User: Which surface of the bacterial DUF4160 domain-containing protein does this nanobody cover?

Target: MCGTISLGKLKKSGYIFITWIGDHDPYHVHIFKDGKEIAKYNLEDNVVIKGKINNKILKAIAELRKEKRL

Starting nanobody: EVQLVESGGGLVRAGGSLRLSCAASLRTSGFEIQSMGWFRQDPGKEREFVAAIGIRRGRTSYPDSVKGRFTISKDNARNAVYLQMNNLKPEDTAVYYCAVIVFDLVNPPPYLYWGQGTQVTVSS

This is the structural model for those sequences.
Amino acid sequence: MCGTISLGKLKKSGYIFITWIGDHDPYHVHIFKDGKEIAKYNLEDNVVIKGKINNKILKAIAELRKEKRL
Amino acid sequence: EVQLVESGGGLVRAGGSLRLSCAASLRTSGFEIQSMGWFRQDPGKEREFVAAIGIRRGRTSYPDSVKGRFTISKDNARNAVYLQMNNLKPEDTAVYYCAVIVFDLVNPPPYLYWGQGTQVTVSS
Repeated sequence: MCGTISLGKLKKSGYIFITWIGDHDPYHVHIFKDGKEIAKYNLEDNVVIKGKINNKILKAIAELRKEKRL
Repeated sequence: EVQLVESGGGLVRAGGSLRLSCAASLRTSGFEIQSMGWFRQDPGKEREFVAAIGIRRGRTSYPDSVKGRFTISKDNARNAVYLQMNNLKPEDTAVYYCAVIVFDLVNPPPYLYWGQGTQVTVSS
């Protein structure tokens, strides 16, 4: 488990964002709605890794970054 | 202010191949394409992720359902991406949509834009 760190749980716009930093993975976020993981998003390259995104999710991510919480 | 032009869809027998193309046209300066990708949609369902590529570093992602059969690639000079679809199966039948994530370099937030879609039909 070396290099795997959960940076906490962020709530925005009805989604839950859980960030994770690993030795072999880019900085990315897991996105949850109603307790279900719906997507993974690469924050370094701004590209979808898995799942479904929309403009509401992208706006929430941008707001969390502006607030320095991502 | 982003236009997406998709091509390459069609009818193919199971086991065959198709290559989808998508070119992004930026009408004004100050925007930067971050990533491009493909989603597909069955009638009455939500769009399903198929492939994505980060424009800067070329990092790709695929769901297990298409890994090893589909390959996304990019041409940065043309702001274009391609989806090579091999060993096609009837369950790959769908409308395939090009998608792009664009940042306004002056005033975020980012935006996800969609193409009009191209039909892929795989017959038995």

Expert: It covers the target's strands and loops from Y41 to I53, plus the helix that follows. All structures and outcomes here are computed predictions rather than measurements, and numbering is sequential along each chain.

In the binder's CDR1, Q34 and S35 hydrogen-bond to target N46. In CDR2, R57 and R59 pair with the target's acidic E44/D45 loop. Framework F49 lies against target V48 through G51, and CDR3 reaches the helix.

User: I'm thinking about I101->F + P110->M for the binder. Worth it?

Expert: Probably not; binding is predicted to fall sharply. In CDR3, I101 rests on target Y41 and P110 on target L58. The mutant has no reliable pose, so crowding by the larger side chains is only a guess.

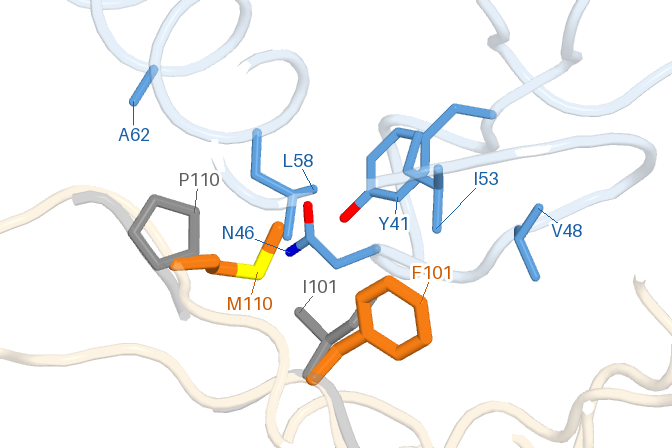
I101->F + P110->M near target Y41 and L58, with old side chains gray, new ones orange and target residues blue. Only one of the repeated predictions is pictured each time, with dashes for its possible hydrogen bonds; the text goes by what most predictions agree on, which may be fewer bonds.

User: Does P109->D improve or worsen binding?

Expert: It improves predicted binding and becomes the baseline. The CDR3 proline only grazes target K59 and A62, whereas aspartate forms a salt bridge with target K66. Binder P110 also gains contact with target A62. Negative charge appears to suit this lysine-rich helix.

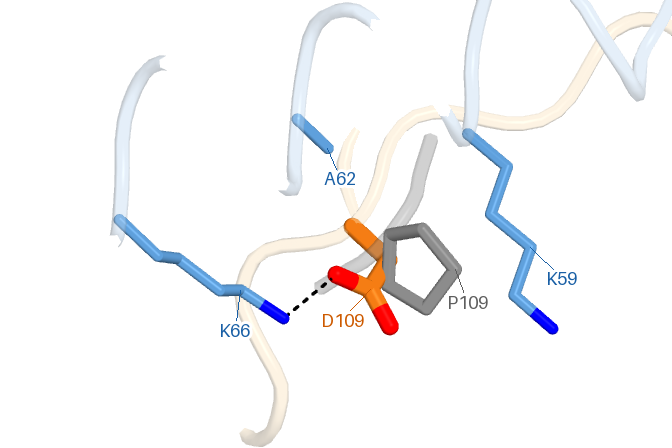
P109->D with target K59, A62 and K66.

User: Is binding lost with R59->G + Y111->L?

Expert: No, it's predicted to be preserved, and the baseline stays. Glycine gives up arginine's salt bridge to target D45 and its packing against P26, and binder P110 loses target A62, so these contacts seem dispensable. CDR3 position 111 skims target N55 and L58 either way.

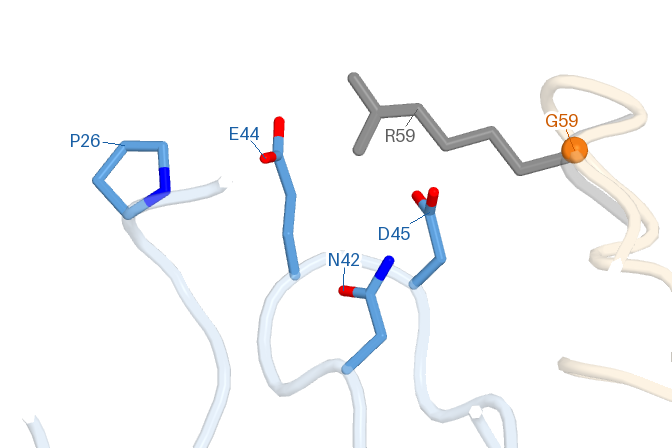
R59->G beside target P26 and D45.

User: Would S35->V + P110->F be worth making?

Expert: Probably not; a large loss is predicted, with no dependable pose. Valine lacks the hydroxyl that S35 can offer the backbone of target N46, and phenylalanine may be too bulky beside target L58 and A62. Either edit could be responsible.

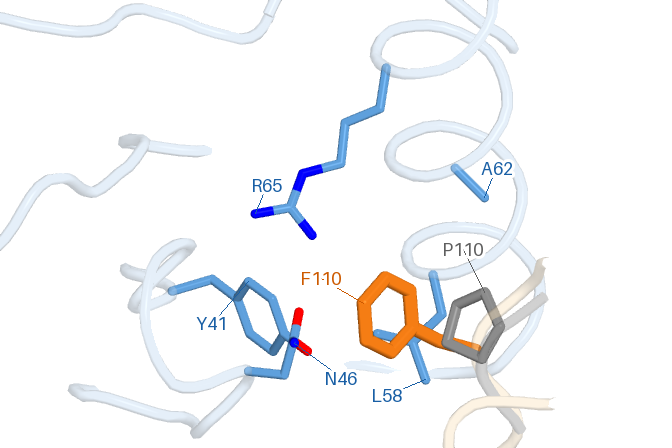
P110->F laid onto the earlier design's pose, near target L58 and A62.

User: Does Y111->F help or hurt?

Expert: Neither; it looks neutral in the prediction and isn't kept. Both rings only brush target N55 and L58, suggesting the hydroxyl adds little. Elsewhere, binder R57 gains packing against target E44.

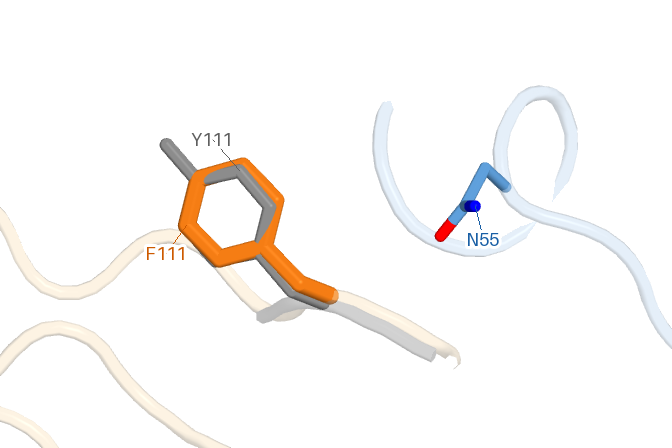
Y111->F beside target N55.

User: Do I lose binding with G54->Y + S61->Y?

Expert: Yes, predicted binding declines steeply. These small CDR2 residues face a target strand, G54 just reaching V47 and S61 resting on I49. Tyrosines may not fit there, but the mutant can't be placed well enough to tell.

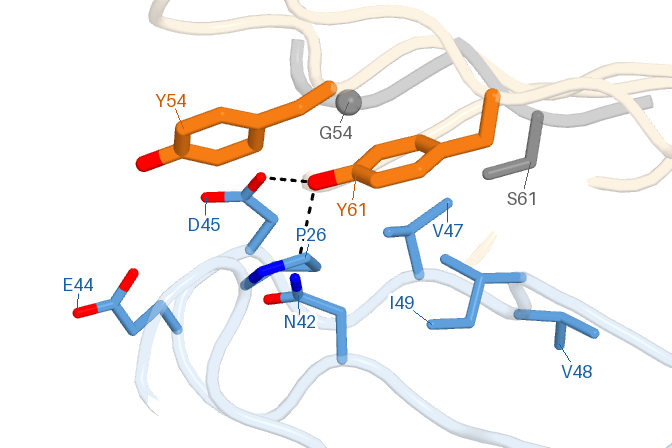
G54->Y + S61->Y near target V47, V48 and I49.

User: How about Q34->E + P108->E? Worth it?

Expert: Probably, yes. A gain is predicted, and both edits join the baseline. E34 keeps glutamine's hydrogen bond and packing with target N46. In CDR3, E108 makes a backbone hydrogen bond with target K66, which proline hardly reaches, while binder F103 loses contact with N46. Extra acidity near the basic helix may help, though neither edit is tested alone.

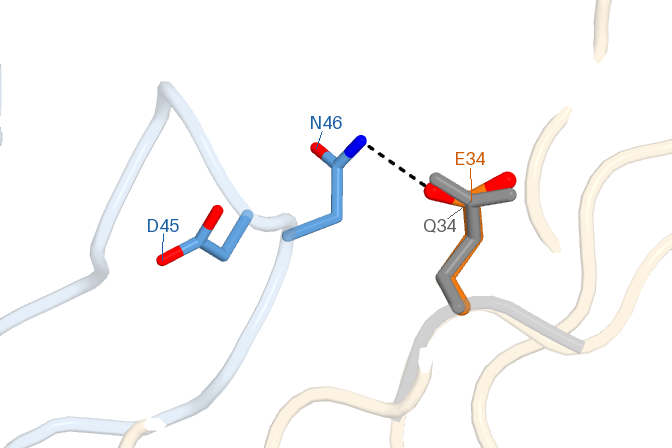
Q34->E with target D45 and N46.

User: Can you tell me whether I53->L improves or worsens binding?

Expert: It worsens predicted binding, so isoleucine stays in CDR2. Both side chains make only glancing contact with target V47, so the contacts don't explain the loss.

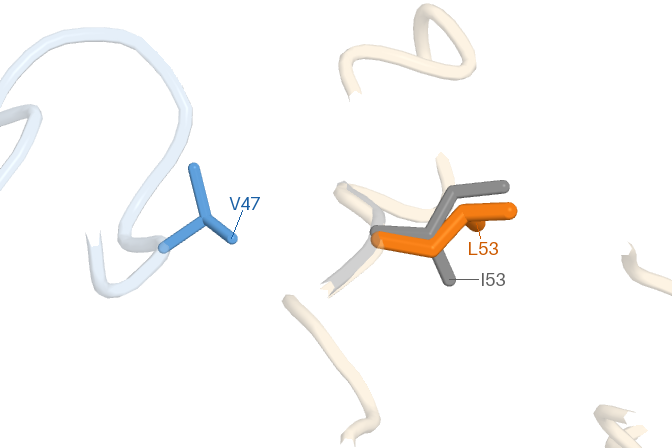
Binder I53->L beside target V47.

User: Is binding lost with R56->T + R59->N?

Expert: No, it's expected to hold, leaving the baseline as it is. Threonine drops R56's faint contact with target E44 through N46. N59 leaves target P26 and trades the D45 salt bridge for a hydrogen bond. Neither CDR2 charge seems essential.

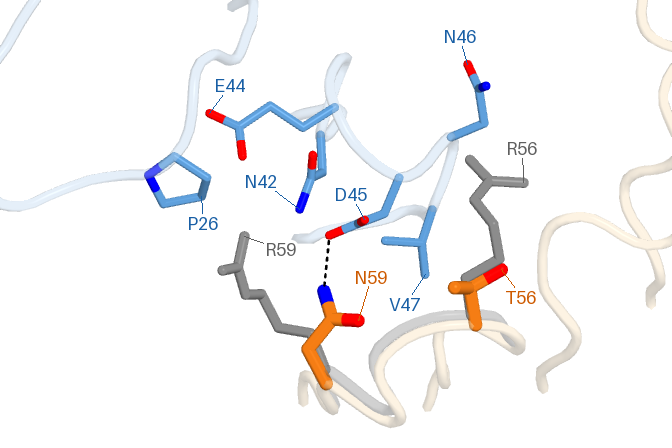
R56->T + R59->N near target P26, E44 and D45.

User: Is S35->N + R59->Y worth a try?

Expert: Probably not; predicted binding drops heavily, and no credible pose emerges. Binder S35 sits against target N46 and V47, and R59 against P26 and D45. Since position 59 tolerates other replacements, suspicion falls on losing the small serine, though tyrosine's bulk could also matter.

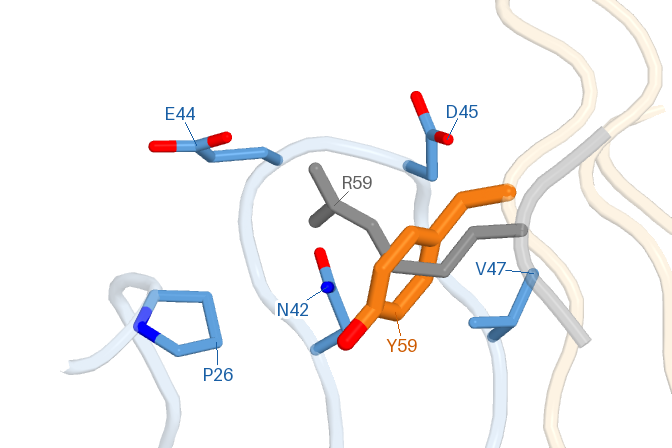
R59->Y near target P26 and D45.

User: Is V106->A + P110->L better or worse?

Expert: Better, by prediction, and this mutant becomes the baseline. Position 106 has no lasting target contact either way. L110 keeps target L58 and exchanges A62 for N46, linking helix and strand. Leucine may fill that space well, although its effect isn't isolated. The gain comes despite lost contacts between binder F39 and target K52, and binder I101 and target Y41, plus E108's lost hydrogen bond to K66.

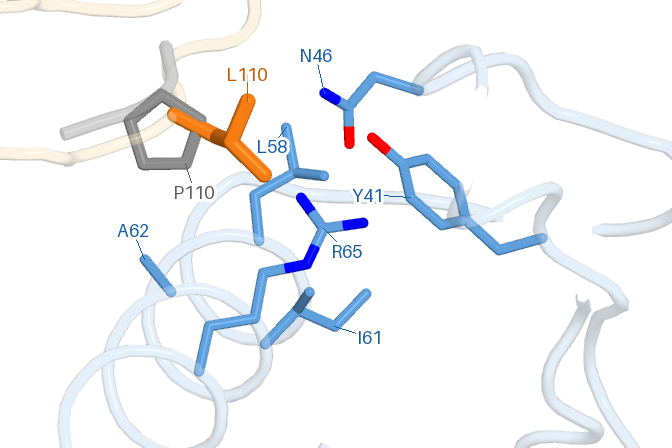
P110->L among target N46, L58 and A62.

User: Does R59->Q + S61->L cost binding?

Expert: Yes, modelled binding declines. Q59 hydrogen-bonds to target D45 but loses the salt bridge and the P26 contact, while L61 touches target V47 as well as I49. Given the tolerance at 59, leucine may be too large for position 61 despite its added contact.

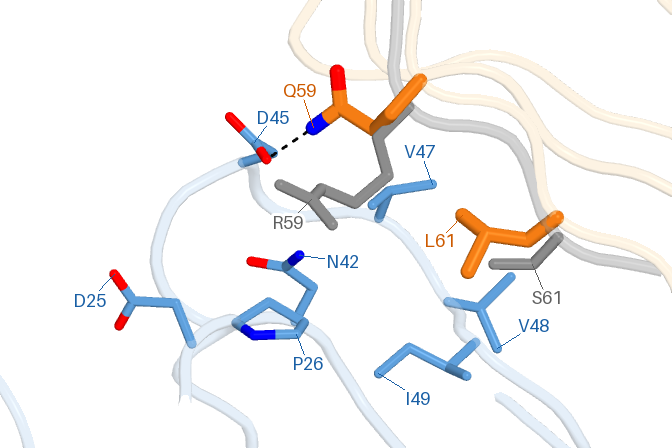
R59->Q + S61->L with target D45, V47 and I49.

User: I'm considering G54->V + Y111->L. Worth it?

Expert: Probably not; binding is predicted to fall. V54 presses against target D45 and V47, and binder R56 loses its baseline hydrogen bond to the backbone of target E44. L111 still skims the helix and appeared in a neutral mutant earlier, so valine disturbing CDR2 is the likelier cause.

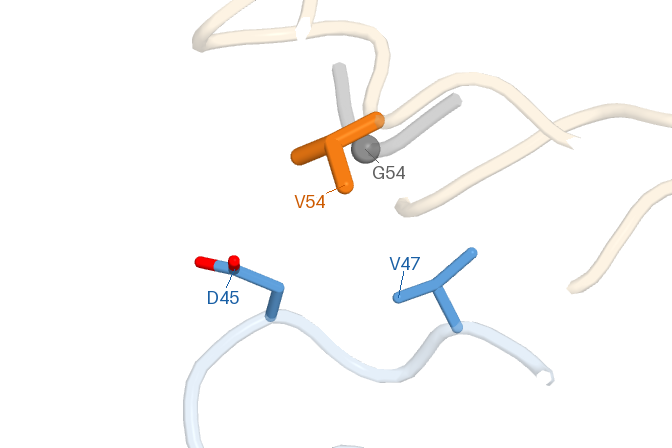
G54->V with target D45 and V47.

User: Does N107->S + Y111->S improve or worsen things?

Expert: Neither; no change is expected, and the baseline stands. S107 retains asparagine's backbone hydrogen bond with target K66, and S111 remains at the fringe of target N55 and L58.

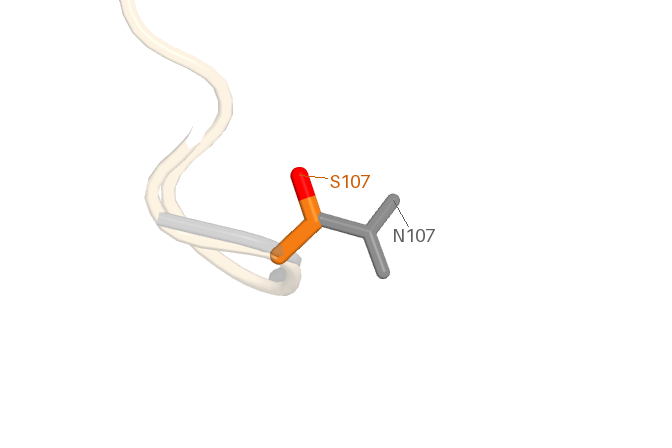
N107->S, with no target residue close enough to draw.

User: Is binding lost with R59->T + D104->N?

Expert: No, it's predicted to stay level, so neither edit is kept. T59 hydrogen-bonds to target D45 in place of arginine's salt bridge and P26 packing. Binder S61 gains a hydrogen bond to the backbone of target V48, perhaps compensating. CDR3 position 104 has no steady partner in either form.

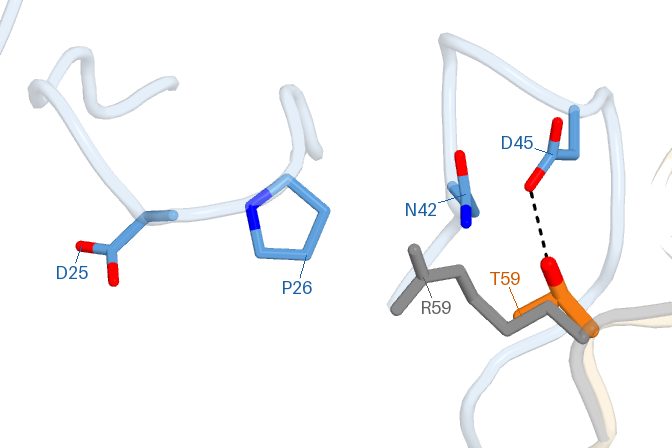
R59->T near target P26 and D45.

User: Is N107->Y worthwhile?

Expert: Not for binding; no change is expected, so asparagine stays. The backbone hydrogen bond with target K66 persists, as with serine, suggesting the side chain matters little.

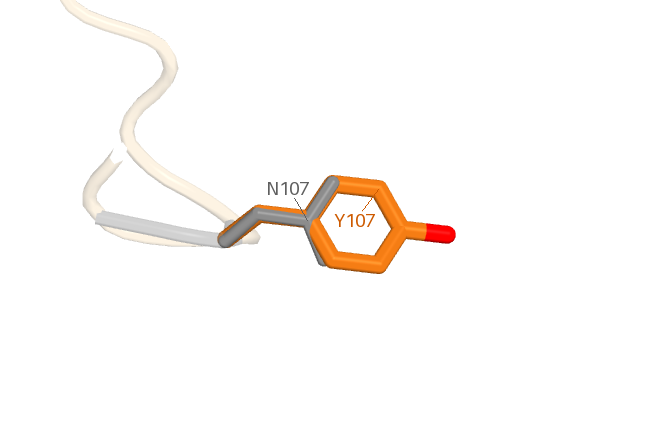
N107->Y, with no target residue near enough to show.

User: Does R59->N + D109->P strengthen or weaken binding?

Expert: It weakens predicted binding. Baseline D109 forms salt bridges with target K59 and K66, whereas proline merely grazes A62, and binder N107 loses its bond to K66. N59 again hydrogen-bonds to target D45, as in an earlier neutral mutant, which points to the lost aspartate.

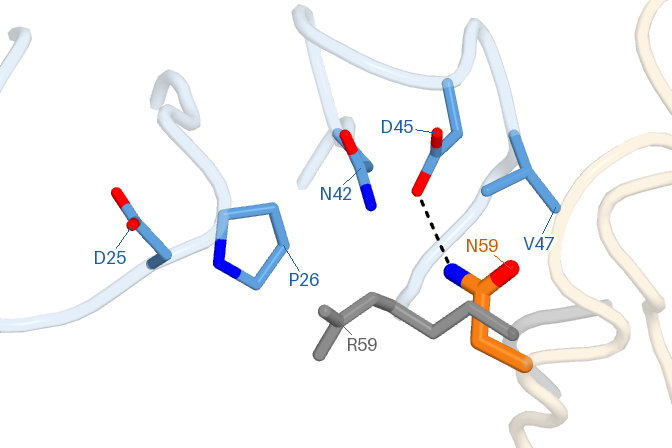
R59->N near target P26 and D45.

User: Which design is best overall?

Expert: The one carrying Q34->E + V106->A + P108->E + P109->D + P110->L. It is predicted to bind far better than the start, with a confidently modelled interface.

Final sequence: EVQLVESGGGLVRAGGSLRLSCAASLRTSGFEIESMGWFRQDPGKEREFVAAIGIRRGRTSYPDSVKGRFTISKDNARNAVYLQMNNLKPEDTAVYYCAVIVFDLANEDLYLYWGQGTQVTVSS

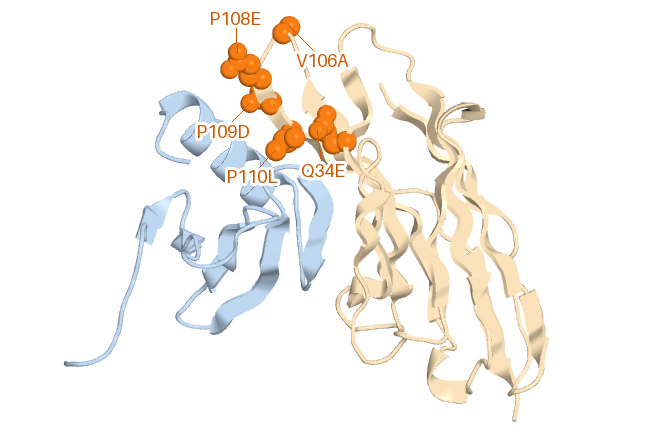
The final complex, with the target pale blue, the binder pale orange and changed side chains as orange spheres.

User: What does this target want from a binder?

Expert: The predictions favor an acidic CDR3 facing target K59 and K66, most clearly aspartate at 109. Beside it, aliphatic binder residues I101 and L110 cover target L58, and L112 covers target I53. Polar E34 and small S35 hydrogen-bond to target N46. Binder F49 on the strand, R57 at the acidic loop and E46 opposite target K52 also contribute contacts, though no edit tests them.

Binder positions 107 and 111 accept varied side chains, and 59 accepts several smaller ones. The predictions disfavor proline at 109 and leucine at binder position 53. On evidence from paired edits only, they also argue against enlarging 35, 54, 61 or 101, or placing methionine or phenylalanine at 110.